The target is a bacterial phospho-2-dehydro-3-deoxyheptonate aldolase: MWIGERTRQLDGAHIAFAEVIANPIGVKIGPTMTPELAVEYVERLDPHNKPGRLTLVSRLGNNKVRDLLPRIIEKVQATGHQVIWQCDPMHGNTHESSTGYKTRHFDRIVDEVQGFFEVHRALGTHPGGIHVEITGEDVTECLGGAQDISDSDLAGRYETACDPRLNTQQSLELAFLVAEMLRD

The starting binder is a nanobody, numbered sequentially along its chain: QVQLVESGGGLVQAGGSLRLSCAASGFVESIILMAWYRQAPGKEREWVAAIEVDGDMRRYADSVKGRFTISRDNAKNTVYLQMNSLKPEDTAVYYCNVLEIDRSGRLYLYWGQGTQVTVSA

Modelled complex:
Amino acid sequence: MWIGERTRQLDGAHIAFAEVIANPIGVKIGPTMTPELAVEYVERLDPHNKPGRLTLVSRLGNNKVRDLLPRIIEKVQATGHQVIWQCDPMHGNTHESSTGYKTRHFDRIVDEVQGFFEVHRALGTHPGGIHVEITGEDVTECLGGAQDISDSDLAGRYETACDPRLNTQQSLELAFLVAEMLRD
Amino acid sequence: QVQLVESGGGLVQAGGSLRLSCAASGFVESIILMAWYRQAPGKEREWVAAIEVDGDMRRYADSVKGRFTISRDNAKNTVYLQMNSLKPEDTAVYYCNVLEIDRSGRLYLYWGQGTQVTVSA
Repeated sequence: MWIGERTRQLDGAHIAFAEVIANPIGVKIGPTMTPELAVEYVERLDPHNKPGRLTLVSRLGNNKVRDLLPRIIEKVQATGHQVIWQCDPMHGNTHESSTGYKTRHFDRIVDEVQGFFEVHRALGTHPGGIHVEITGEDVTECLGGAQDISDSDLAGRYETACDPRLNTQQSLELAFLVAEMLRD
Repeated sequence: QVQLVESGGGLVQAGGSLRLSCAASGFVESIILMAWYRQAPGKEREWVAAIEVDGDMRRYADSVKGRFTISRDNAKNTVYLQMNSLKPEDTAVYYCNVLEIDRSGRLYLYWGQGTQVTVSA
């Protein structure tokens, strides 16, 4: 989590809350996004330089976040726009299991979150949040975690019609790991 | 919004004990984890302990295992840190933190203002 500091987001406030509720202005940053294109989106979508108006949500994959995100942040920072940075550690870490299921490995989700925090700490910038896909049910849609869900376990309780979700245990495990990652 | 108030800090001799409290108020329904962090002068803030709100899981930093115990009172939305066998190295401002996850899957953190713990040799 960054979270970071929900109080600041809520103080600025109603901006971050309105973005979630009414019409969030966000740009997804996939692994093909260049720093130059990211700047172009920022200039177009935040033409009046309003802090917190625009959110950039990275979904790069755990193996690319540390390589790709720093330059995007540096270029956007250089414009003077004050955007919110968020991480979606789910969508860039999707693959097909050996048994034919769309899935994600818990360890890759954690590693992308860790990479996101590491990049922001190295640059002195502020991580603004993390988006996850969870359920309160004991499904077998994502691999790994403390339950060590394997490719062959996915068939047991695969209930999503769309994207694989973290189950209750995986979500709680992520919460503890994120708490341990928060270092000043 | 959520507000956090820490209390229970103070001055204690090495080998002594303190119990910190952190009460959460406001909109608390989506809190899933409560935690303690500390920051010594000139050092980075570090995680100390965390507890699951609706279950029994607890975790501790290695530096405090066996000496500190985290607990909760959900009726009061309060987390406690019992600190025993205190060492001068435990001197820090202790911060309470809560982790919320909303129904869209967004994670939010709320921080208290901190309470000073000073352990004299």

The site combines a helix, running through target residues L172 to E180, with a loop around I130 to V132. The nanobody's CDR2 gathers around the target's F176, where binder R59 also forms a salt bridge to E180. CDR3 lies along the loop, with backbone hydrogen bonds from binder G105 and L107 to target V132 and I130. Every structure and outcome here is computed, and none has been measured.

The first trial, L109→F in CDR3, is predicted to bind far better. The leucine touched target I3 and L182. The pose shifts, and the phenylalanine sits against F117, V178 and L182, while binder W111 also reaches L182. A larger, flat side chain probably fills this greasy pocket more fully. This becomes the working design.

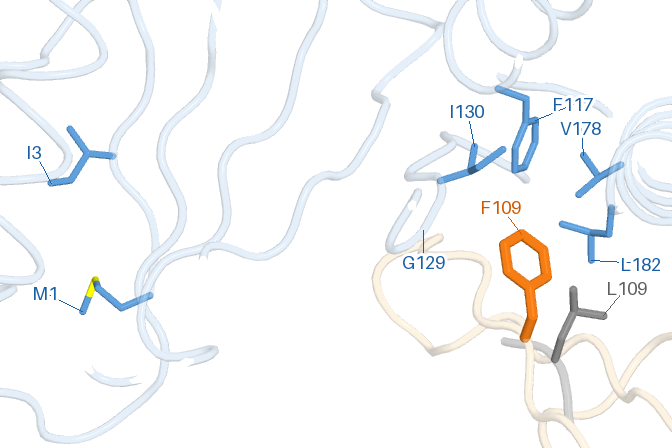
L109→F, with the old side chain in gray, the new one in orange and target residues, including F117, V178 and L182, in blue. Here and below, any dashes link polar atoms that lie close in one sampled model; the text counts only contacts that most of the models share.

F109→Y is far less likely to bind, by the model. It yields no reliable placement on the target, so there are no new contacts to read. The only addition is a hydroxyl, which plausibly lacks a partner among F117, V178 and L182. F109 stays.

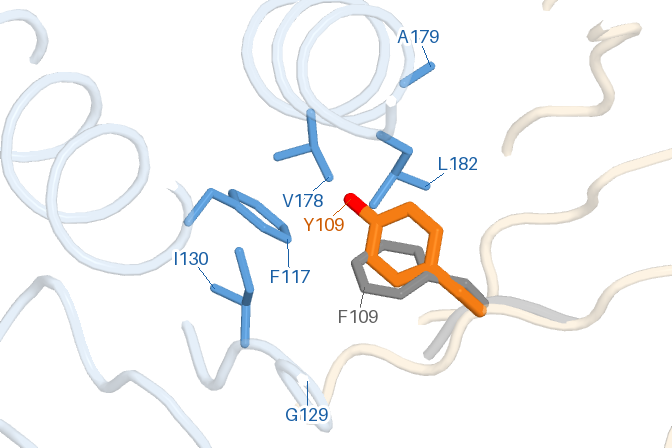
F109→Y laid onto the earlier pose, near target F117, V178 and L182.

R106→I + Y108→L, both in CDR3, outperforms the working design in silico by a wide margin. Isoleucine keeps the arginine's contact with target H131, and position 108 still only grazes the surface near Q86 and G128. Nearby, binder Y37 and L99 gain contact with A179, and L107 with V178. Smaller side chains may let CDR3 settle closer, though neither edit can be credited alone. Both carry forward.

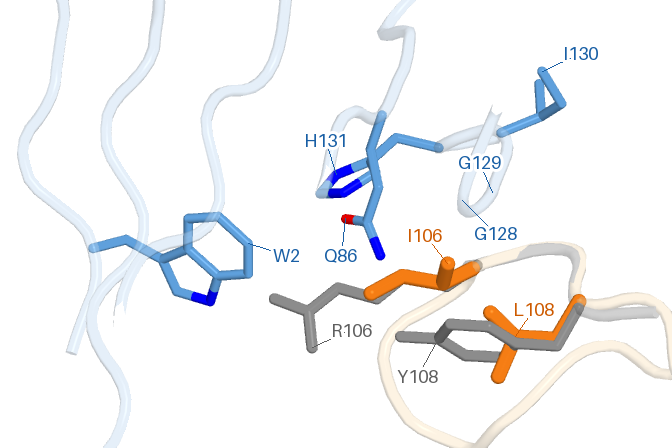
R106→I + Y108→L beside target Q86, G128, G129 and H131.

With L99→R + F109→Y, predicted binding is far worse, and the model cannot place the binder with confidence. L99, in CDR3, had rested on target A175, V178 and A179, an unpromising spot for a charge. But the tyrosine was already damaging alone, so the arginine's share is unknown. Neither is kept.

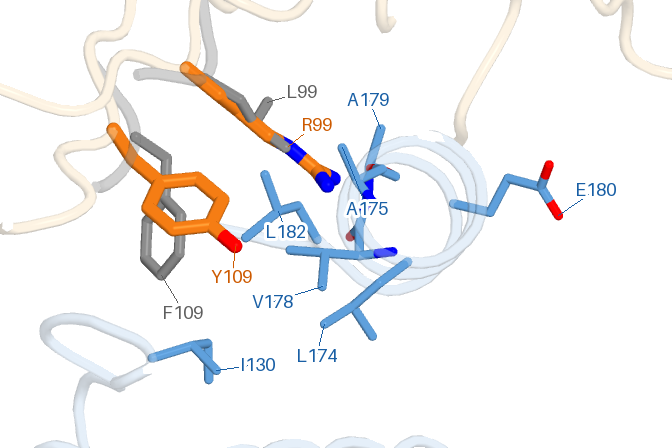
L99→R + F109→Y laid onto the earlier pose, near target A175, V178, A179 and L182.

G105→N + F109→W is predicted to bind better. The asparagine preserves the backbone hydrogen bond to target V132 and adds packing against it. The tryptophan keeps the phenylalanine's contacts, which by now include P127 to G129, and extends to I130. Either edit could drive the gain, but the fit of tryptophan suggests that bulk alone was not tyrosine's problem. Both join the working design.

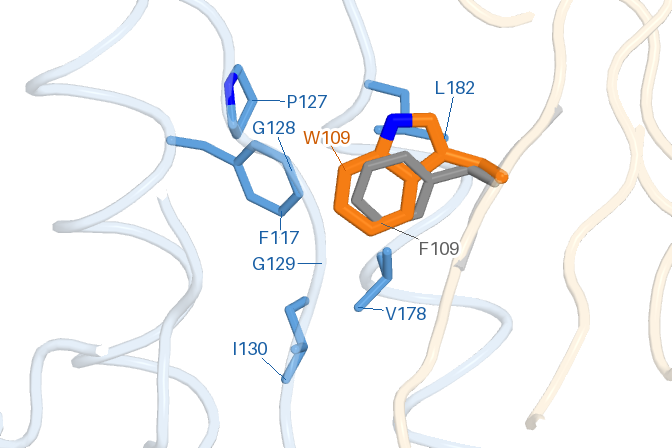
F109→W among target F117, P127 to I130, V178 and L182.

A50→L + N105→L underperforms in silico. In CDR2, L50 touches target F176 as the alanine did, while L105 keeps the hold on V132 and adds I134. However, binder E52 loses F176, W111 loses D184, and the salt bridge from binder E44 to target R121 disappears. Crowding around F176 is one possible cause. The pair is dropped.

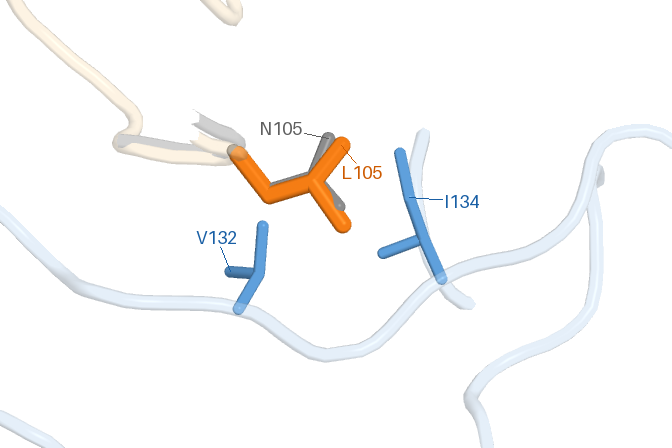
N105→L beside target V132 and I134.

R59→K + N97→M leaves predicted binding about the same. The lysine still touches target F176 but gives up the salt bridge to E180. At the base of CDR3, methionine reaches A179 and L182, where asparagine only brushed L182. A loss and a gain may cancel, or both may matter little. The working design stands.

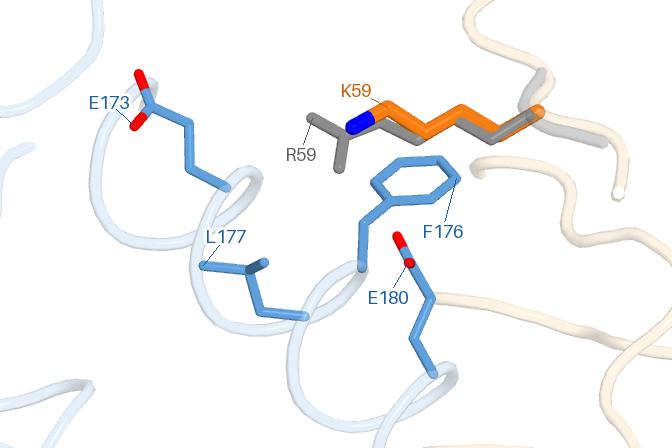
R59→K near target F176 and E180.

E52→A + M57→I, both in CDR2, is about as likely to bind as the working design, by the model. Alanine retains the glutamate's contacts with target L172 and F176, and isoleucine keeps F176 but lets go of L172. The charge at 52 therefore seems dispensable. Neither edit is adopted.

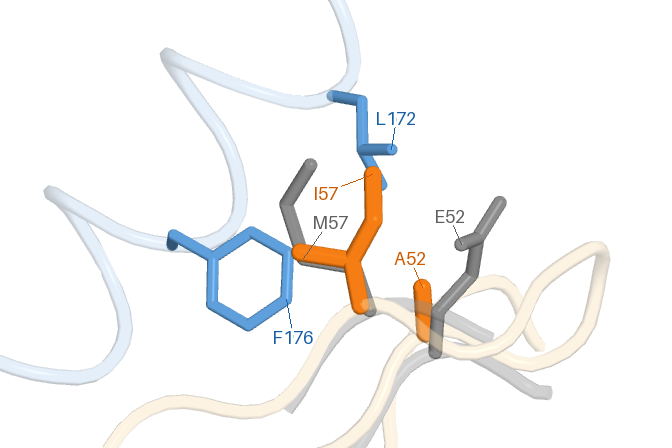
E52→A + M57→I beside target L172 and F176.

L99→I makes no real difference in silico. The isoleucine stays against target V178 and A179 but loses A175, while binder L107 trades V178 for V132 and L174. This nonpolar patch appears to accept either shape, and L99 remains.

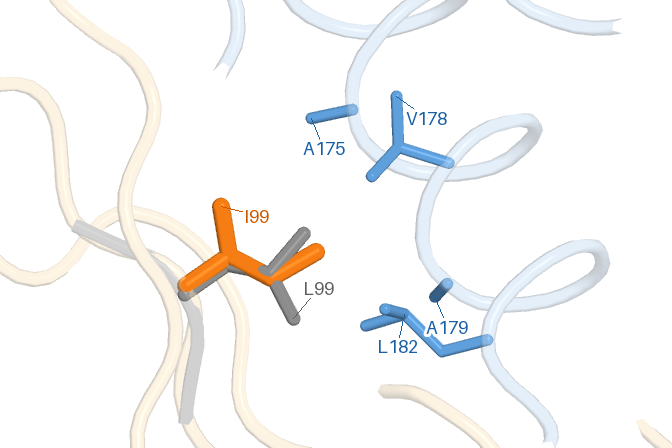
L99→I near target A175, V178, A179 and L182.

For A50→Y + M57→Y, the model predicts far worse binding. Both tyrosines touch target F176, and Y50 reaches E180, but position 57 loses L172. The framework also gives ground: binder Y37, R45 and W47 lose A179, R183 and E180, respectively. The added rings may prop the nanobody away from the helix. Both are discarded.

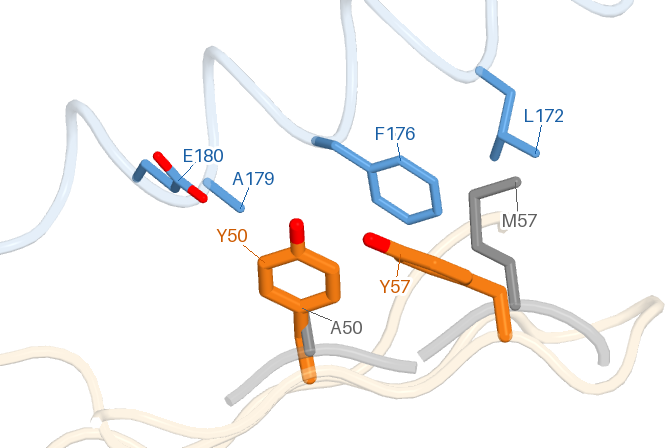
A50→Y + M57→Y around target L172, F176 and E180.

R59→F + I106→Y underperforms heavily in silico. The phenylalanine touches target F176 but cannot form the salt bridge to E180, and binder A50 and M57 both lose F176. The tyrosine keeps H131 and swaps G129 for W2 and Q86. Since the lysine variant lost the same salt bridge without a net cost, ring bulk at either position is the likelier explanation. The working design is unchanged.

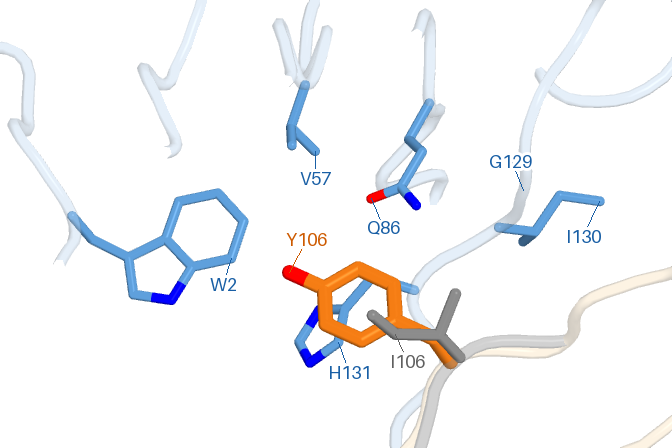
I106→Y near target W2, Q86, G129 and H131.

L99→W + N105→Q is predicted to bind about equally well. The tryptophan trades target A175 for L182, and the glutamine keeps the V132 contacts while adding a hydrogen bond to the backbone of I134. Meanwhile, binder W109 loses G128 and V178, perhaps because the two tryptophans compete for space. The edits are not kept.

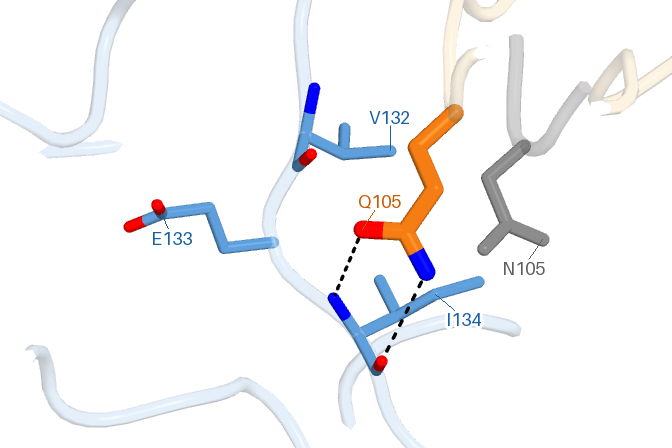
N105→Q beside target V132, E133 and I134.

N97→I neither helps nor hurts, by the model. Like the asparagine, the isoleucine only skims target L182. Binder Y37 gains hydrogen bonds to the backbone of E180 and L182, while W111 loses D184. Position 97 seems peripheral, and N97 stays.

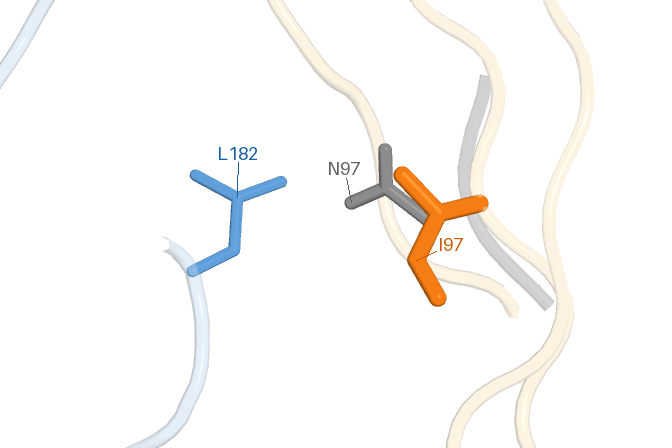
N97→I next to target L182.

I106→F + W109→K is far less likely to bind, by the model, and no dependable pose emerges. Lysine replaces the broad ring that lay against target F117, V178 and L182, and burying its charge there would probably be costly. The phenylalanine, taking isoleucine's place by G129 and H131, may contribute too. Both are set aside.

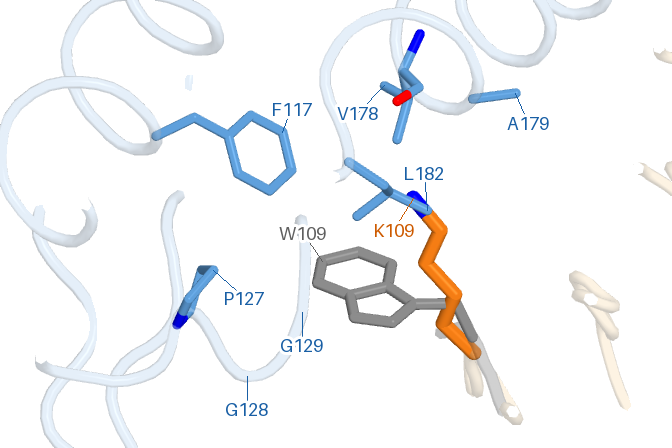
W109→K laid onto the earlier pose, near target F117, V178 and L182.

I51→F + I106→N is predicted to bind far worse. In CDR2, I51 made only glancing contact with target F176, and phenylalanine makes no consistent contact at all. The asparagine replaces packing against G129 and H131 with a hydrogen bond to H131, and the pose shifts. Lost nonpolar contact or a disturbed CDR2 could be responsible, but the contacts do not settle which. Neither edit carries forward.

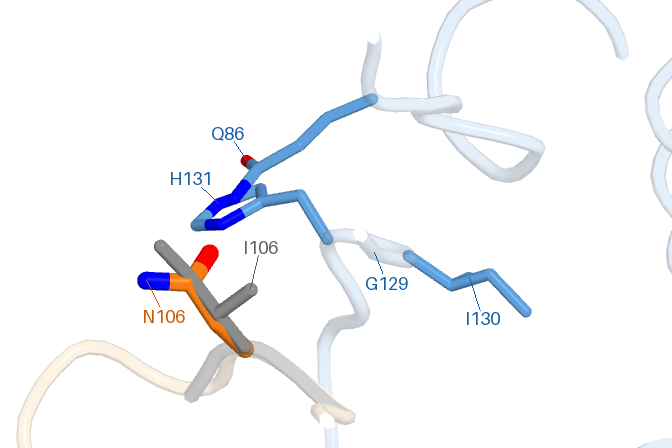
I106→N near target Q86, G129, I130 and H131.

The best design overall carries G105→N + R106→I + Y108→L + L109→W. It has a confidently modelled interface and is predicted to bind far better than the start: QVQLVESGGGLVQAGGSLRLSCAASGFVESIILMAWYRQAPGKEREWVAAIEVDGDMRRYADSVKGRFTISRDNAKNTVYLQMNSLKPEDTAVYYCNVLEIDRSNILLWYWGQGTQVTVSA

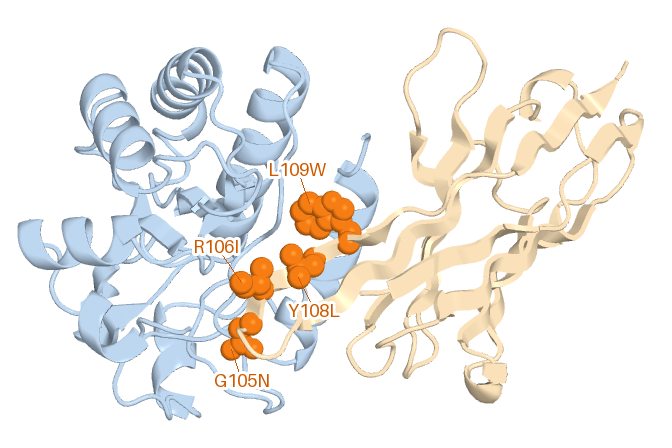
The final complex, with the target in pale blue, the binder in pale orange and the side chains that differ from the start as orange spheres.

Against this target, the predictions favor a large, hydrophobic aromatic residue at binder position 109, phenylalanine or tryptophan, in the pocket formed by target F117, V178, L182 and the P127 to I130 loop. Tyrosine is strongly disfavored there, and a charge probably is too. They also favor a CDR3 that keeps its backbone hydrogen bonds from 105 and 107 to target V132 and I130, with asparagine or glutamine at 105 and aliphatic side chains at 106 and 108. Variants with a ring or asparagine at 106 all fare much worse in the model, though each carries a second edit.

Along the helix, the predictions favor a nonpolar residue at binder 99, facing target V178 and A179, and tolerate some variety at 52 and 97. Target F176 is already well enclosed by binder L33, A50, E52, M57 and R59, with framework Y37 and W47 holding the helix just beyond. The predictions favor keeping position 50 small and avoiding new aromatic bulk in CDR2.